User: What surface does this antibody Fv cover on its target, a lipocalin-like domain-containing protein from Hymenobacteraceae?

Target: MKNLSLLCLFAVALMAAKCGSGPNFPKEVYGKTWLYSYEEDSADVRTYRPNTFDFPASRGRTGFMIKEDGTFINYAIAPTDGLEEQPGKWTAQSKNVITVELEGAPGKLHTIEVLSGTPTVLKIKRKSSEDQ

Starting design: VH: DVQLQESGPSLVKPSQTLSLTCSVTGDFDFDDFWSWIRKFPGNRLEYMGFVTSSGVTDYNPSLKSRISITRDTSKNQYYLDLNSVTTEDTATYYCANDFTGYWGQGTLVTVSA VL: DIVLTQSPATLSVTPGNSVSLSCRASQSVSMYLHWYQQKSHESPRLLIKYTSKLESGIPSRFSGSGSGTDFTLSINSVETEDFGMYFCQQSSSFPLTFGGGTKLEIK

Predicted starting complex, target first:
């Protein structure tokens, strides 16, 4: 009957979601608020530090959080020196690359390539791709 | 690499609004700071303000309520509106990325009756 | 606003000699001092960021030093392509501000 077909589709979708679709990031990458340490950049490599890092006096740093469940949070600078959270989602593009889409900018994709990650430093390449 | 190009009128009459467009192409960061900077006769540079791709803005207090910087992320375009211009607003106007230090070519805007 | 004072206003040099350009801030900008070059009919080009970090593609004869309020851009063995305007810029405090510039010209 049709109920059995729905169960099979549901089971296949769950198995597909579990079947190694995530990137191969170090576990330290997930669940942290990474803030832009622009002073440590080199060439096209961007350096991020956890929000617990002893940053030099500065106002509002952009950043992000990558969650294992596919959630992405972008942190933008607010005019009042605070951070504004901008929720979105990510999907794996390859072992070390994710594609990010923010709820407030549907269709506007960018990629994050994780080059290295430790408990205290994250180095990435971050490109805003056109839709082509 | 990112490329920026300014466009708009080269002549504006006093009391009008100066409107310029910055077109961005190439590879760029997702939520970077897109700014407007002007160079007066005599080589004085003034930072006017910025907008991020997400729409966050801040403006030089010297320009107060005369300035508006906006964006259209679907076109990768950033806009400057400067209201109630006078001859003292005659300058070369640049858009720039604050982190990469890439500037557009600049566009000279003359304010004259 | 943080005032950046550049000196000298004009610096004449024979190619092959070395020069130093000064930028002084009215208050500490920590390491958040950057150097731009602007040649005639061109847009500014970033040379040095965060006091001493050389931008990719900029010749190693350019270097930056200083901290707090006193900063120096050095050009070792000036080449003919180096003539033009040099601006310092601070990013410690909003609004961002620029120095008045130093014109580097052939002696």
């Amino acid at each position: 009957m049709k109920n059995l077909s729905l169960l099979c589709l549901f089971a296949v979708a769950l198995m597909a979601a579990k079947c190694g679709s995530g990137p191969n990031f170090p576990k330290e990458v997930y669940g942290k608020t990474w803030l832009y340490s622009y002073e440590e950049d080199s060439a096209d490599v961007r350096t991020y530090r956890p929000n617990t890092f002893d940053f030099p006096a500065s106002r509002g740093r952009t950043g992000f959080m990558i969650k294992e469940d596919g959630t992405f949070i972008n942190y933008a600078i607010a005019p009042t020196d605070g951070l504004e959270e901008q929720p979105g989602k990510w999907t794996a593009q390859s072992k070390n690359v994710i594609t990010v889409e923010l709820e407030g900018a549907p269709g506007k994709l960018h990629t994050i390539e994780v080059l290295s990650g430790t408990p205290t430093v994250l180095k990435i390449k971050r490109k805003s791709s056109e839709d082509q | 690499d990112v490329q920026l190009q300014e466009s708009g009128p080269s002549l504006v009459k006093p009391s009008q609004t100066l409107s310029l467009t910055c077109s961005v192409t190439g590879d760029f960061d997702f939520d970077d700071f897109w700014s407007w900077i002007r160079k007066f006769p005599g080589n004085r540079l003034e930072y006017m303000g910025f907008v991020t791709s997400s729409g966050v803005t801040d403006y030089n207090p010297s320009l107060k309520s005369r300035i508006s910087i906006t964006r259209d992320t679907s076109k990768n375009q950033y806009y400057l509106d400067l209201n109630s211009v006078t001859t003292e607003d005659t300058a070369t106007y640049y858009c720039a990325n604050d982190f990469t230090g890439y500037w557009g070519q600049g566009t000279l805007v003359t304010v004259s009756a | 606003d943080i005032v950046l004072t550049q000196s000298p206003a004009t610096l004449s040099v024979t190619p092959g000699n070395s020069v130093s350009l000064s930028c002084r801030a009215s208050q500490s900008v920590s390491m958040y001092l950057h150097w731009y070059q602007q040649k005639s009919h061109e847009s500014p080009r970033l040379l040095i960021k965060y006091t001493s970090k050389l931008e990719s593609g900029i010749p190693s004869r350019f270097s930056g030093s200083g901290s707090g309020t006193d900063f120096t851009l050095s050009i070792n063995s000036v080449e003919t392509e180096d003539f033009g305007m040099y601006f310092c810029q601070q990013s410690s405090s909003f609004p961002l501000t620029f120095g008045g510039g130093t014109k580097l010209e052939i002696k």

Expert: It covers a short helix bearing Y38 and E39, strands bearing R46, N74, I77 and H110, and nearby loops. All structures and binding effects here are computed predictions, not experimental findings. Numbering is sequential along each chain; binder residues are marked VH or VL, and unmarked ones are the target's.

User: VH F30 rests against L102 and H110, VL M31 touches E39, and VL Y32 hydrogen-bonds to E39. Should a candidate with VH F30H, VL M31F and VL Y32N bind worse than the parent sequence?

Expert: Yes, far worse, the model predicts. No reliable pose emerges. Asparagine may be too short to reach E39, but the substitutions' effects cannot be separated.

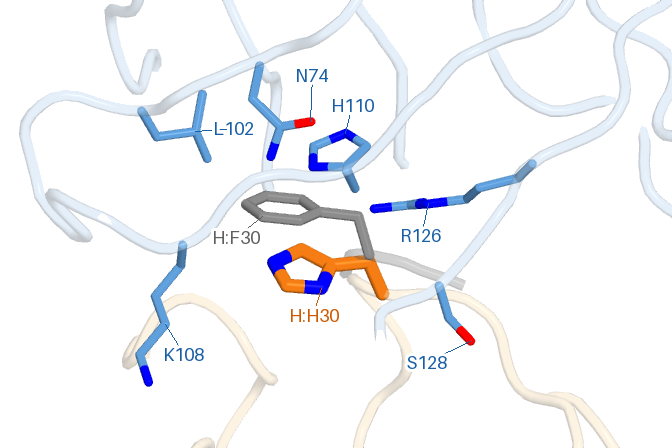
VH F30H near L102 and H110, with the old side chain gray, the new one orange and target residues blue. Each close-up shows one of several predicted models, with close polar atoms joined by dashes; the text counts only contacts that most of the models share.

User: Say we make VH G26Y, VH D29Q and VL Y32M. The glycine grazes S128, the aspartate forms a salt bridge with R46, and the tyrosine bonds to E39. Gain, loss or no real change?

Expert: A large predicted loss, with the placement uncertain. Glutamine lacks the charge and methionine the hydroxyl that those polar contacts use.

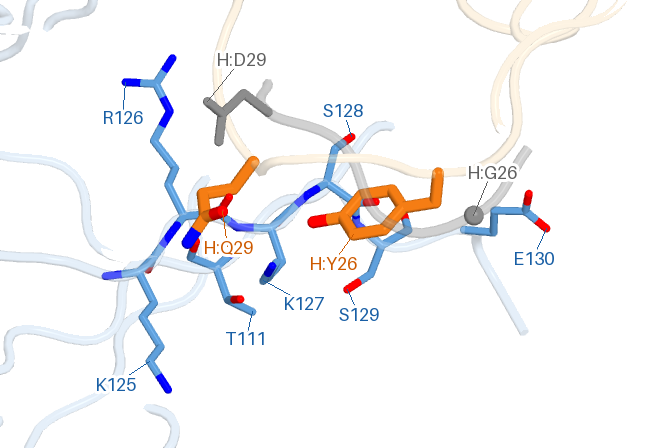
VH D29Q and VH G26Y near R126 and S128, overlaid on the parent's pose.

User: VH G26 and VH F28 lie by S128, and VL Y50 leans on Y38 and E39. What would VH G26S, VH F28S and VL Y50N do?

Expert: Predicted binding weakens sharply, and the Fv finds no dependable position. Trading aromatic rings for small polar groups plausibly removes useful packing.

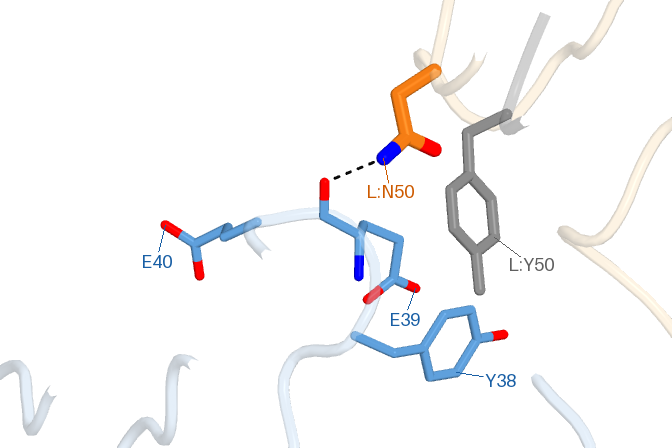
VL Y50N beside Y38 and E39.

User: VH F28 contacts S128, VH V56 contacts I77, and VH T100 skims R46. Should VH F28A, VH V56F and VH T100A bind worse?

Expert: Yes, worse in the prediction. VH F56 spreads over I77, A78 and P79, but neither alanine holds a contact, and VL K53 loses its hydrogen bond to the D41 backbone. The added packing apparently fails to compensate.

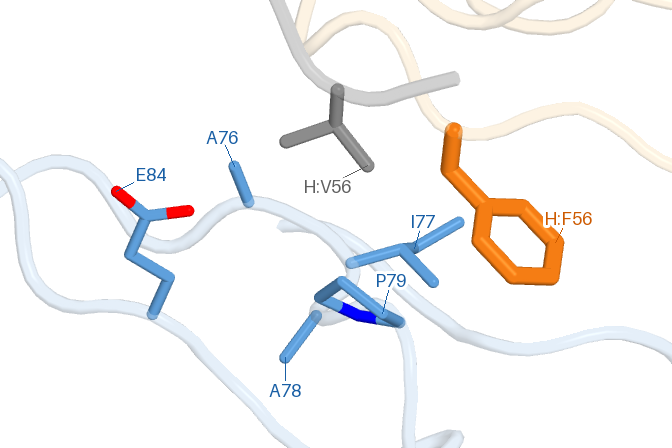
VH V56F beside I77, A78 and P79.

User: Take VH F28Q, VH S54Q and VL Y32L, replacing residues that meet S128, brush A76 and Q86, and bond to E39, respectively. Gain or loss?

Expert: A large computed loss, without a trustworthy pose. Leucine's inability to hydrogen-bond to E39 may contribute.

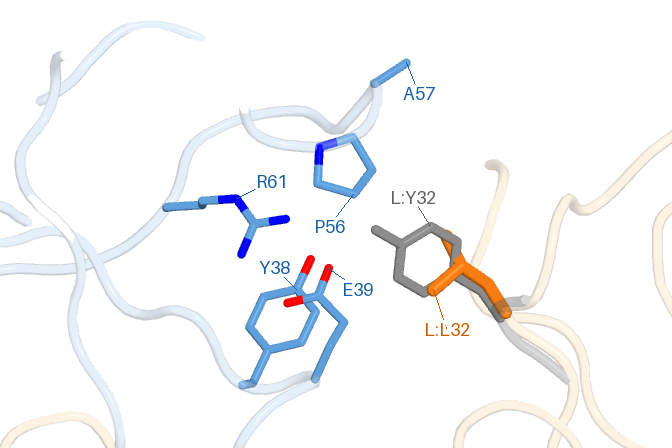
VL Y32L near E39 and P56, overlaid on the parent's pose.

User: Suppose we introduce VH G26D, next to S128, with VL Y32V and VL Y50R, replacing the tyrosines around E39. What happens?

Expert: Binding is expected to weaken greatly, and the pose is unresolved. Arginine could in principle pair with E39, but nothing suggests that this replaces the rings.

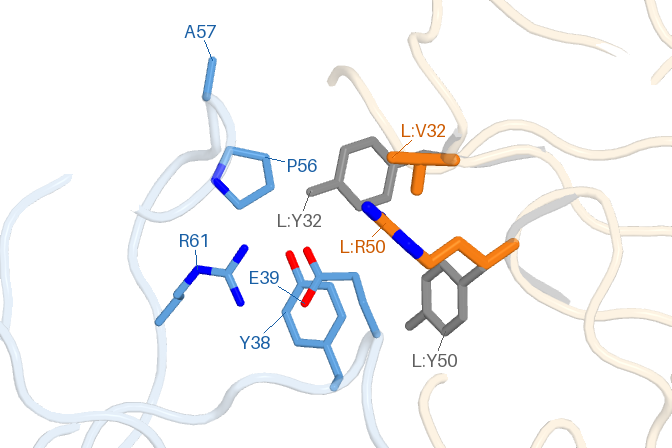
VL Y32V and VL Y50R near Y38 and E39, overlaid on the parent's pose.

User: Should VH F28D, VH S54L and VL Y32R bind worse? The old residues touch S128, the edge of A76 and Q86, and E39.

Expert: Yes, far worse by prediction, with no settled placement. A positive charge near E39 does not rescue this combination either.

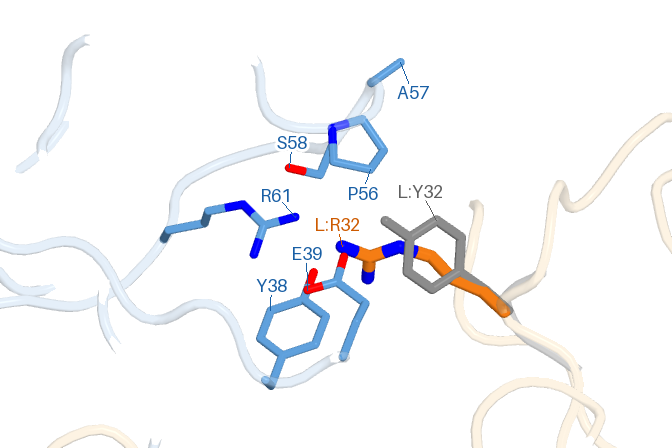
VL Y32R near E39 and P56, overlaid on the parent's pose.

User: Say we combine VH D29W, replacing the partner of R46, with VL Y50V, replacing the ring on Y38 and E39. Gain or loss?

Expert: No real change is predicted, so the parent sequence stays. VH W29 lies against H110, I112 and R126, while VL V50 keeps E39. VL Y32 gains P56 and VL F94 gains R59, but VH D27, VH F28 and VL M31 lose K127, S128 and E39, respectively. Gains and losses may cancel.

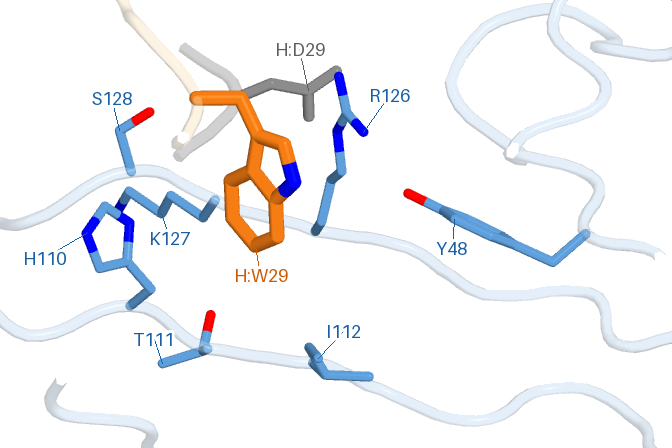
VH D29W beside H110, I112 and R126.

User: VH D31 hydrogen-bonds to N74, and VL Y32 to E39. What would VH D31S with VL Y32V do?

Expert: Modelled binding drops steeply, leaving no credible pose. Shorter side chains probably forfeit both bonds.

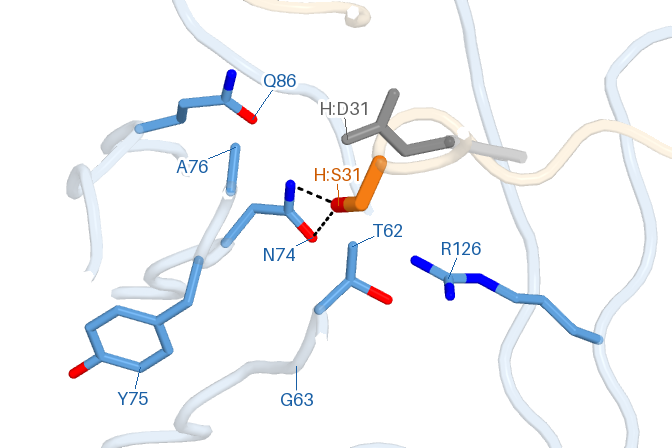
VH D31S near N74 and R126.

User: VH F30 sits on L102 and H110, and VH F99 on Y36 and Y38. Should VH F30L with VH F99H bind worse?

Expert: No, it is predicted to bind better, and both substitutions enter the parent sequence. VH H99 keeps both tyrosines, while VH L30 has no stable contact. R59 gains a hydrogen bond from VH Y47 and packing from VH F50. That may explain the gain, though neither substitution can be credited alone.

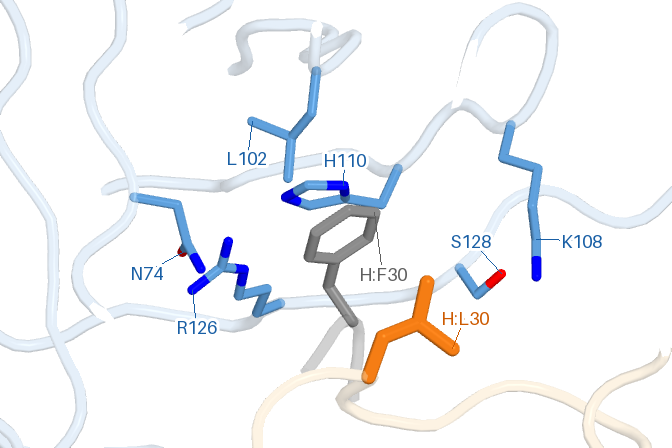
VH F30L near L102 and H110.

User: Say we add VH F50I and VL Y50D, replacing the rings against R59 and against Y38 and E39. Gain or loss?

Expert: A large predicted loss, with no convincing pose. Aspartate could repel E39, and isoleucine offers R59 no flat face.

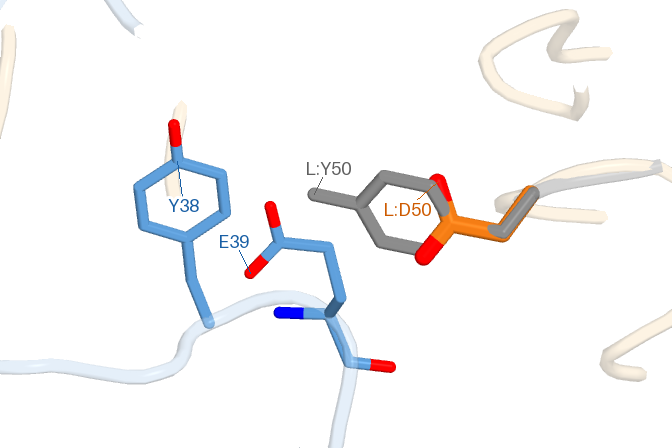
VL Y50D near Y38 and E39, overlaid on the parent's pose.

User: Suppose we make VH D29I, VH F33Y and VH H99L. The old residues pair with R46, touch R59 and I77, and rest on Y36 and Y38, respectively. What happens?

Expert: Predicted binding improves, and all three join the parent sequence. VH Y33 keeps R59 and hydrogen-bonds to the G60 backbone, while VH L99 covers Y36 and Y38. VH I29 makes no lasting contact, but VH D27 now pairs with R46, and VH L30 reaches N74. VH D31 leaves T62, and VH Y47 and VH F50 loosen from R59. The new hydroxyl and the replacement salt bridge plausibly help.

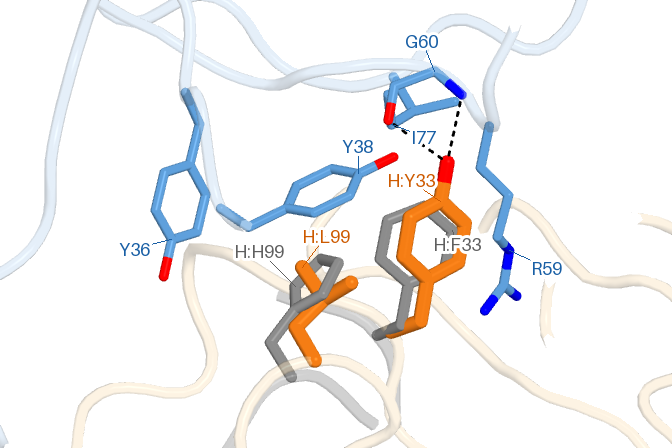
VH F33Y and VH H99L near Y36, Y38, R59 and G60.

User: VH F50 now only grazes R59, VL Y50 lies on Y38 and E39, and VL S56 touches A43. Should VH F50D, VL Y50N and VL S56E bind worse?

Expert: Yes, far worse in the model. VH D50 and VH D58 form salt bridges with R59, but VL N50 and VL E56 scarcely reach E39 and A43. Lost VL packing may outweigh the new charge pairs.

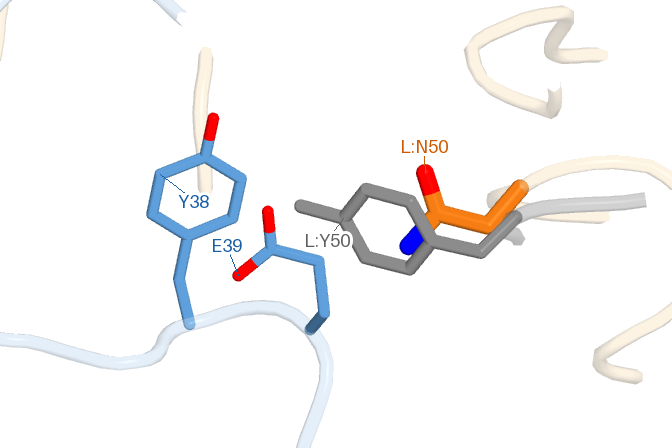
VL Y50N beside Y38 and E39.

User: Say we try VH L30V, VH D32L and VL Y32R. The leucine touches N74 and L102, the aspartate pairs with R46, and the tyrosine bonds to E39. Gain or loss?

Expert: A large expected loss, and the pose is doubtful. Disturbing polar anchors on both chains is a possible cause.

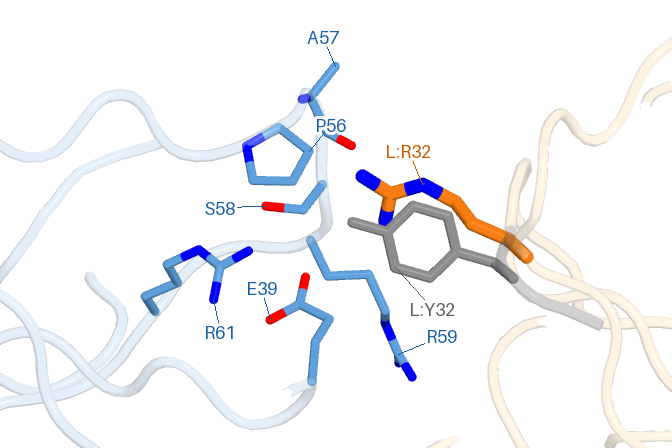
VL Y32R near E39 and R59, overlaid on the parent's pose.

User: What would VH D32K and VL L96P do, given that the aspartate pairs with R46 and the leucine brushes R59?

Expert: Predicted binding weakens greatly, with no reliable placement. Lysine may repel R46, and proline may distort CDR-L3.

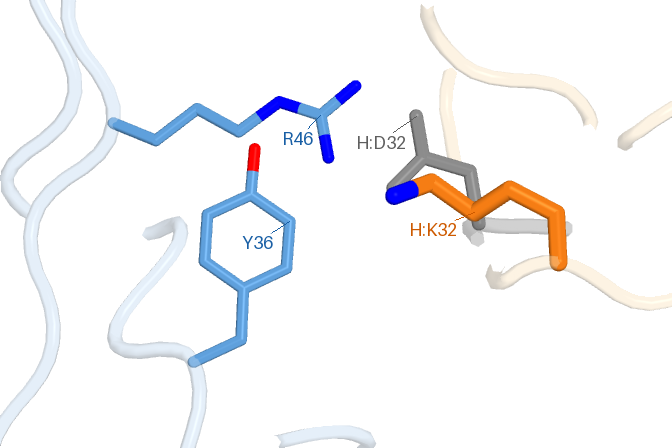
VH D32K near Y36 and R46.

User: Which design comes out best, and what does this target want?

Expert: The best carries VH D29I, F30L, F33Y and F99L. Its modelled interface is confident, and it is predicted to bind far better than the start.

Final design: VH: DVQLQESGPSLVKPSQTLSLTCSVTGDFILDDYWSWIRKFPGNRLEYMGFVTSSGVTDYNPSLKSRISITRDTSKNQYYLDLNSVTTEDTATYYCANDLTGYWGQGTLVTVSA VL: DIVLTQSPATLSVTPGNSVSLSCRASQSVSMYLHWYQQKSHESPRLLIKYTSKLESGIPSRFSGSGSGTDFTLSINSVETEDFGMYFCQQSSSFPLTFGGGTKLEIK

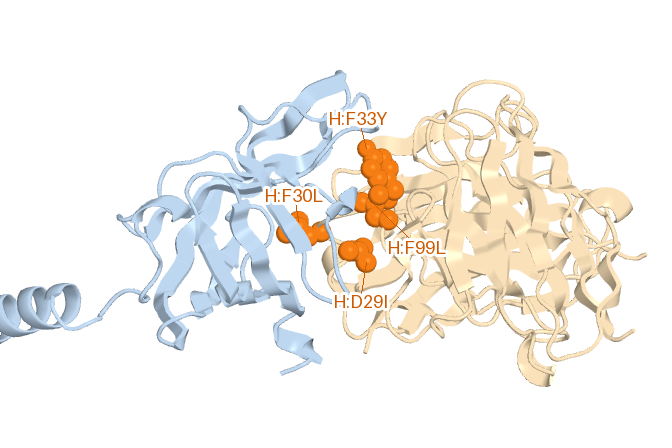
The final complex, with the target pale blue, the binder pale orange and side chains that differ from the start as orange spheres.

The predictions favor acidic side chains facing the target's arginines: VH D27, D31 and D32 at R46, VH D31 also at R126, and VH D98 at R59. They favor VH Y33, whose ring meets R59 and whose hydroxyl can reach G60. Nonpolar contacts suit VH F28 at H110, VH L30 at L102, VH V56 at I77 through P79, and VH L99 at Y36 and Y38, where no ring seems necessary.

Around E39, they favor VL Y32 for its ring and hydrogen bond, and a residue that can pack at VL 50, tyrosine or perhaps valine. They argue against replacing VL Y32, VH F28 or VH D32, and against asparagine, aspartate or arginine at VL 50. Those substitutions always come with others, so each warning is an inference.